# Designing a minibinder for an Actinomycetes SnoaL-like domain-containing protein

Target: MARLERVEAELALQRLAHNYCVAADGRDLPLWRSVWASEAVWETSADPDYIFTGIDAICVAVQRQWETFPVMQHGTVNQVLDIGSGSATGRCDVIIHVQLPDGGWITGGGTYEDRYERSDSGWRIGRRRVTAAFDLGPLSEVRP

Starting binder: MDLRDFLIAANSDFAQIFQPPIRAFLDGADGGEITPAARRLLSSMPPTPRRFLDAIIRAYERRRRRRRR

Folding the sequences together gives this model.
Amino acid sequence: MARLERVEAELALQRLAHNYCVAADGRDLPLWRSVWASEAVWETSADPDYIFTGIDAICVAVQRQWETFPVMQHGTVNQVLDIGSGSATGRCDVIIHVQLPDGGWITGGGTYEDRYERSDSGWRIGRRRVTAAFDLGPLSEVRP
Amino acid sequence: MDLRDFLIAANSDFAQIFQPPIRAFLDGADGGEITPAARRLLSSMPPTPRRFLDAIIRAYERRRRRRRR
């Protein structure tokens, strides 16, 4: 892969990771759809119930989050990529703040392990797998 | 939608941490109603998954009540 083409791919894949967070947190369904390949797999757990296959299922899942959490904020950092000619793999860490329906908050984090696909329309997530996860507890539950 | 589907979708970001107790709870839930067995499981959970589930259940119940009005 030519040096310029590799730099462009790295920037596009970084944008893709940003758009995942921006779309989820901003309730932007068109942007959310643009992040995923049409046959993408979102593996939030090894449990088959928590594996969302195909763009329609992935969109339903995020819409249920939108109906549940008044506020979400995702941030991804520490992206490391292995870029091929029409595919890539990568990992990043995620930090998540989630407001609960009663006004409480939970902060958590984890690691995403991803496969990406390139098409004429650009790079998209083909599979996102959560491989580690943890929480820090509700921030609003501190008592004097 | 029923409680089970709501919990699975809403829990997706934290599923890996909470999966074992959430799975046990989902098996005890029946349609839109929490069974006595599921409520006992809920009360025996560690505090963080319990508070997480309680908040989602309350949101689900508020949504259900609004639809009945």

All structures here, and every gain, loss or tie, are computed rather than measured.

## F to M at position 6, Q to M at position 16

Q: Binder F6 (helix 1) grazes target E67 and T68, while Q16 (helix 2) skims T44, S45 and V130 through A133. How do two methionines compare with the reference, the best design so far?

A: Predicted affinity is essentially unchanged, so the reference stays. M16 settles against target A132 and A133, but M6 only brushes T68.

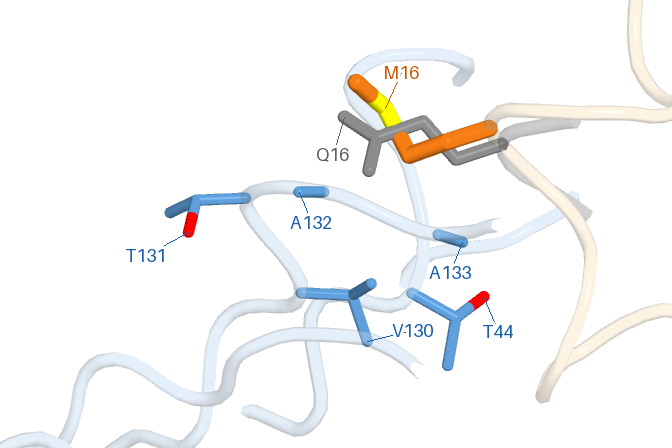
Q to M at position 16 near target T44, A132 and A133, with the old side chain gray, the new orange and target residues blue. These views use one predicted model apiece and draw its polar contacts as dashes; the text follows the consensus of the predictions, so the two can differ.

## D to E at position 13, I to V at position 17

Q: Binder loop residue D13 hydrogen-bonds to target H74 and touches I96; I17 (helix 2) rests on A133, F134 and D135. What follows from lengthening one and shortening the other?

A: Predicted affinity increases, making this the reference. V17 keeps its contacts, and E13 bonds to target Y20 as well as H74. The longer reach probably helps, though neither mutation is tested alone.

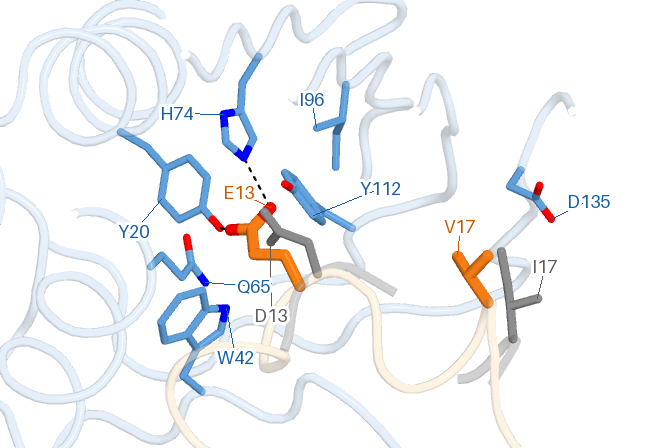
D to E at position 13 and I to V at position 17, with target Y20, H74 and D135.

## A to Q at position 10, R to E at position 51

Q: Binder A10 (helix 1) lies against target R64; R51 (helix 4) touches L100 and forms a salt bridge with D102. What do added bulk and a reversed charge do?

A: They are predicted to diminish binding sharply, and no reliable pose emerges. Glutamine may crowd the target, or glutamate may repel D102.

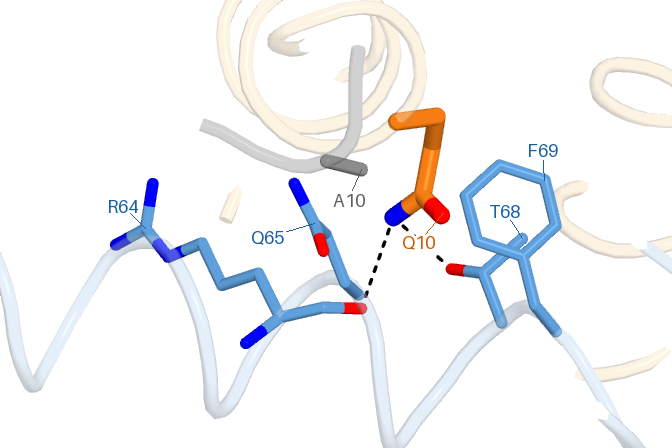
A to Q at position 10, near target R64, Q65 and T68.

## E to R at position 13, A to F at position 59

Q: Binder E13 bonds to target Y20 and H74, and A59 (helix 4) touches T68. How do arginine and phenylalanine fare?

A: Predicted affinity decreases. R13 keeps both partners and adds target Q65, W42 and I96, while F59 adds E67 and P101. However, binder S12 loses its backbone bond to T44, suggesting that the bulk displaces neighbors.

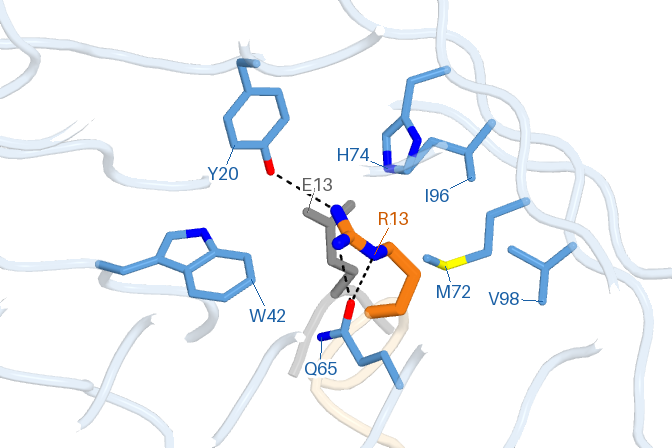
E to R at position 13, among target Y20, W42, Q65 and H74.

## I to V at position 8, A to P at position 10

Q: In binder helix 1, I8 sits against target D49, Y50 and F52, and A10 against R64. What happens with valine and proline?

A: Predicted affinity decreases steeply, with no dependable bound structure. Proline lacks a backbone NH and may disrupt the helix; valine may also weaken packing.

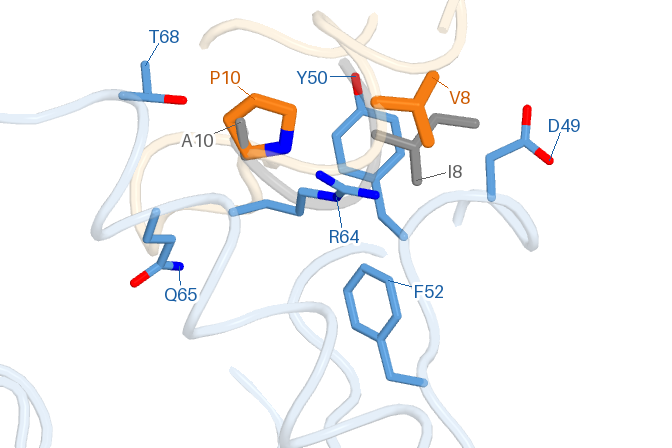
I to V at position 8 and A to P at position 10, beside target Y50, F52 and R64.

## S to A at position 12

Q: Binder loop residue S12 touches target T44 and F52, bonding to Q65 and, through backbone, to T44. What does removing its hydroxyl do?

A: This single mutation is predicted to boost binding and is carried forward. A12 loses the Q65 bond, keeps the backbone bond and packs against target W42 and F52. These aromatic surroundings seem to suit a small nonpolar group.

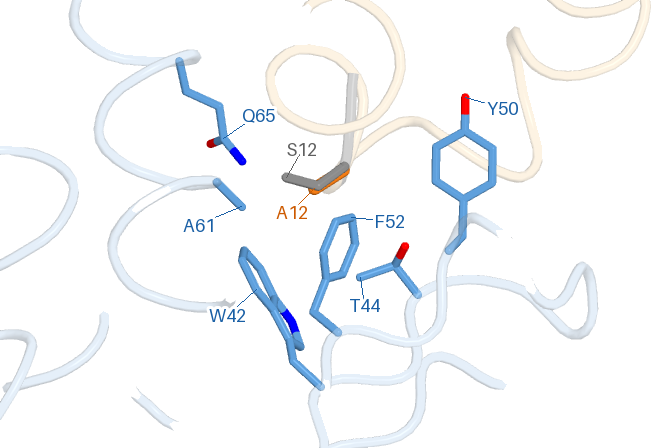
S to A at position 12, near target W42, T44 and F52.

## N to S at position 11, M to F at position 45

Q: Binder N11 (helix 1) bonds to and leans on target Y50; loop residue M45 has no lasting target contact. How do serine and phenylalanine compare?

A: Predicted affinity increases, and both join the reference. S11 keeps only the hydrogen bond, and F45 remains off the interface, so the contacts offer no clear explanation.

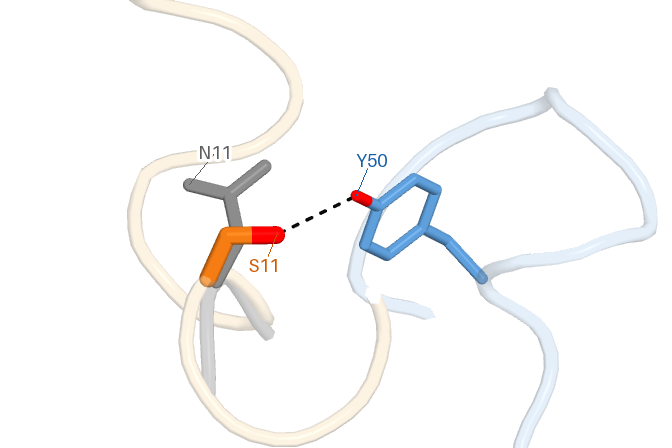
N to S at position 11, beside target Y50.

## F to Y at position 6, L to T at position 41

Q: Binder F6 now lies against target R64 and E67, while L41 (helix 3) is off the interface. What comes of introducing two hydroxyls?

A: The pair is predicted to boost binding and becomes the reference. Y6 retains the R64 packing and hydrogen-bonds to E67, a plausible source of the gain. T41 has no steady target contact but could act indirectly.

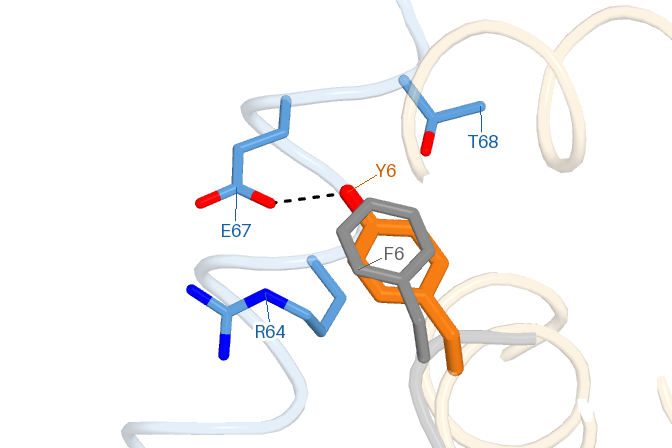
F to Y at position 6, with target R64 and E67.

## F to K at position 18, A to S at position 55

Q: Binder F18 (helix 2) has no consistent target partner, and A55 (helix 4) touches target P101. What if both become polar?

A: A large decrease in predicted affinity follows. S55 still meets P101, and K18 reaches target S45, Y50 and the T44 backbone. The lost hydrophobic groups may have supported the binder's own fold.

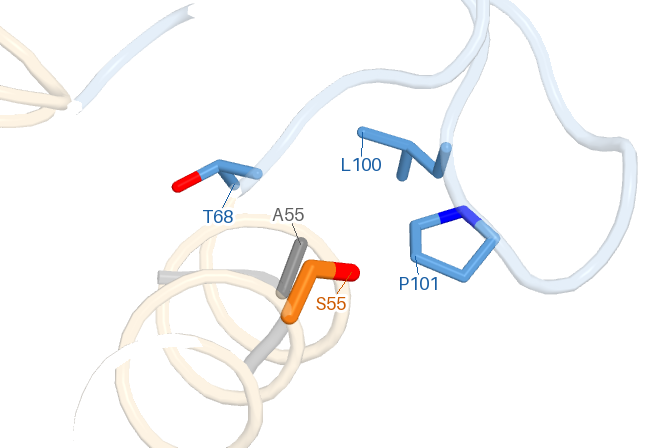
A to S at position 55, near target L100 and P101.

## Y to L at position 6, E to V at position 13

Q: Binder Y6 touches target R64 and bonds to E67; E13 now bonds to Y20, H74 and Y112. How do leucine and valine perform?

A: They are predicted to diminish binding greatly. L6 keeps R64, and V13 packs against target F69, I96 and V98, but both positions lose their hydrogen bonds. Nonpolar contact apparently cannot compensate.

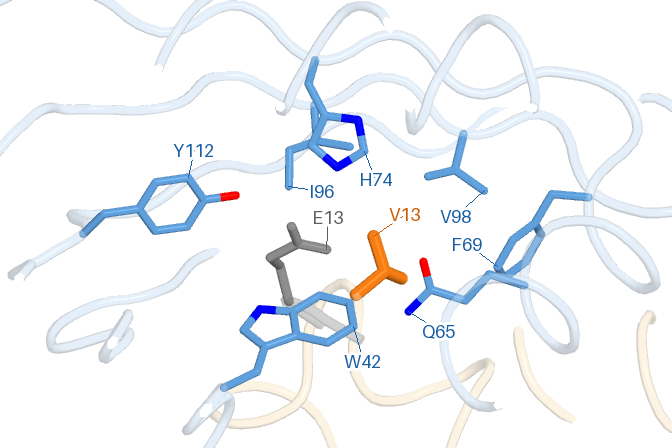
E to V at position 13, among target F69, H74, I96 and Y112.

## M to E at position 1, I to L at position 56

Q: The binder's terminal M1 touches target R64, and I56 (helix 4) touches T68. What do glutamate and leucine change?

A: Predicted affinity holds level, and neither is kept. L56 preserves its contact, and E1 forms a salt bridge with R64, perhaps worth little at a mobile chain end.

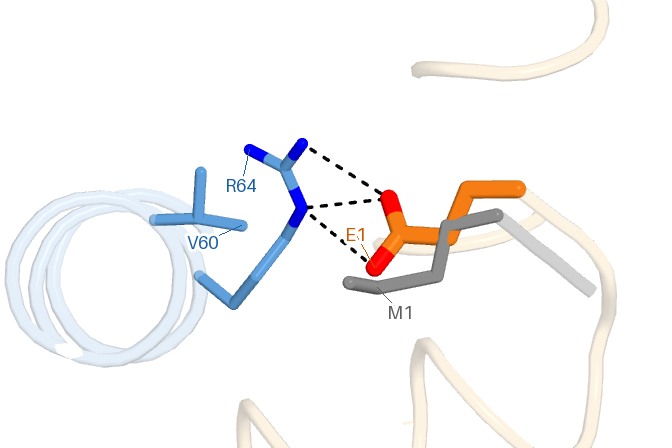
M to E at position 1, near target V60 and R64.

## A to E at position 24, R to F at position 63

Q: Binder A24 (helix 2) is off the interface; R63 (helix 4) pairs with target E67 but sits near positively charged R64. What is the effect of glutamate and phenylalanine?

A: Predicted binding is about the same, leaving the reference in place. E24 finds no partner, and F63 lies against R64. Losing an attraction and a repulsion together may cancel out.

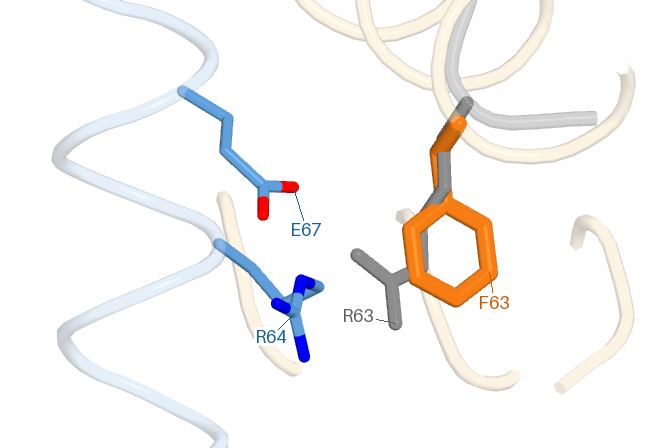
R to F at position 63, beside target R64 and E67.

## F to K at position 18, Q to N at position 19

Q: In binder helix 2, F18 lacks a steady target contact, while Q19 bonds to target S45 and D47 and touches Y50. What results from lysine and asparagine?

A: Predicted affinity decreases. K18 touches S45 and Y50, but N19 loses its partners, probably because it is shorter. K18 has now appeared in two unfavorable mutants, though never alone.

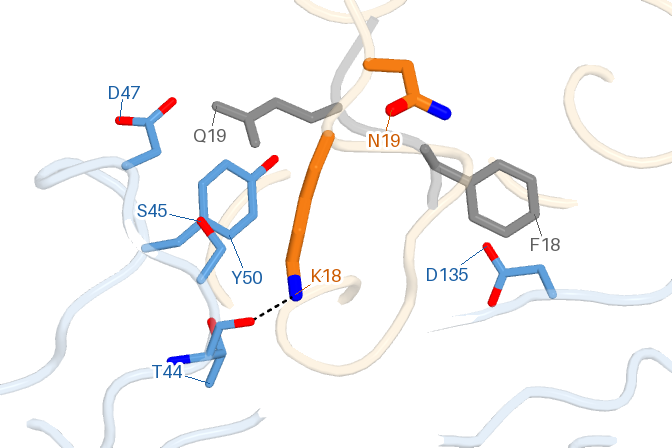
F to K at position 18 and Q to N at position 19, near target S45, D47 and Y50.

## F to K at position 14, F to H at position 52

Q: Binder F14 (helix 2) covers target I96, V98 and I106 through G108; binder F52 (helix 4) meets F69 and I106. How do lysine and histidine do?

A: Predicted affinity decreases markedly. K14 turns toward target Q65 and H74, forming hydrogen bonds, and H52 trades F69 for L100. Polar groups likely cover this hydrophobic patch poorly.

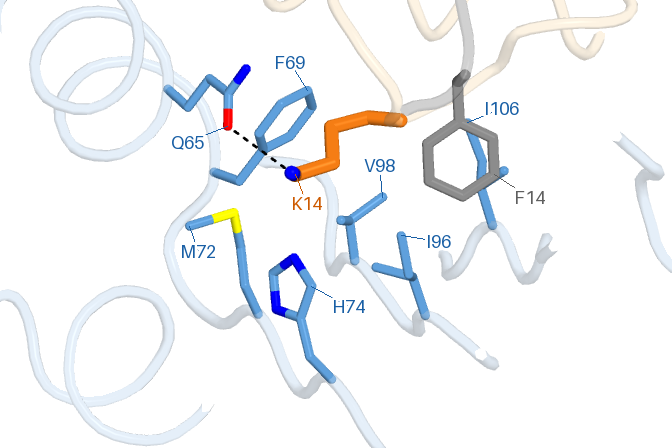
F to K at position 14, among target Q65, H74, I96, V98 and I106.

## A to L at position 12, I to T at position 56

Q: Binder A12 now touches target Q65, and I56 rests on T68. What happens when the first grows and the second shrinks?

A: The mutant is predicted to diminish binding severely. L12 contacts target W42, F52, A61 and Q65, but T56 scarcely reaches T68, and binder F52 loses target I106. Leucine may overfill its site, or threonine may loosen helix 4.

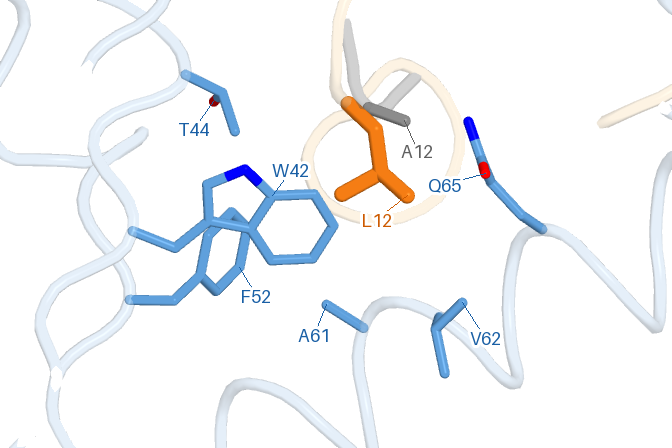
A to L at position 12, near target W42, F52, A61 and Q65.

## A to V at position 38

Q: Binder A38 (helix 3) makes no lasting target contact. What does valine do here?

A: Predicted affinity decreases. V38 is also off the interface, yet binder Q16 loses its bond to the target T44 backbone, and Q19 its packing on Y50. The branched side chain may disturb the fold.

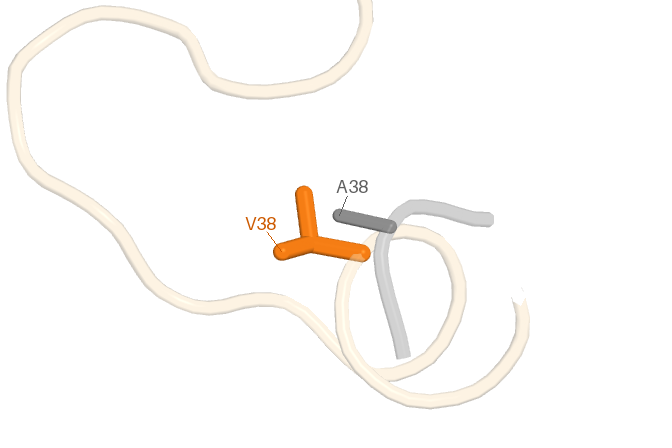
A to V at position 38, with no target residue close enough to draw.

## The best design and what this target wants

The best design carries Y6, S11, A12, E13, V17, T41 and F45, and its predicted affinity is far above the starting binder's.

Final binder: MDLRDYLIAASAEFAQVFQPPIRAFLDGADGGEITPAARRTLSSFPPTPRRFLDAIIRAYERRRRRRRR

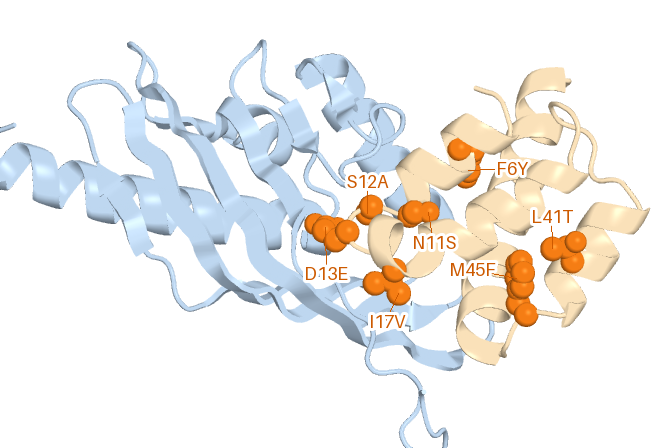
The final complex, with the target pale blue, the binder pale orange and mutated side chains as orange spheres.

The predictions favor hydrophobic coverage: binder F14 and F52 over target I96, V98, I106 and F69, with I8 against Y50, V17 against F134, and isoleucine or leucine at 56 against T68. They favor alanine at 10 and 12, and polar groups long enough to reach their partners: binder E13 to target Y20, H74 and Y112, Y6 to E67, Q19 to S45 and D47, and R51 to D102.

They disfavor polar replacements for the binder's phenylalanines, proline in helix 1, bulk at 10 or 12, arginine or valine at 13, and valine at 38. Most of these lessons come from paired mutations, so individual contributions remain uncertain.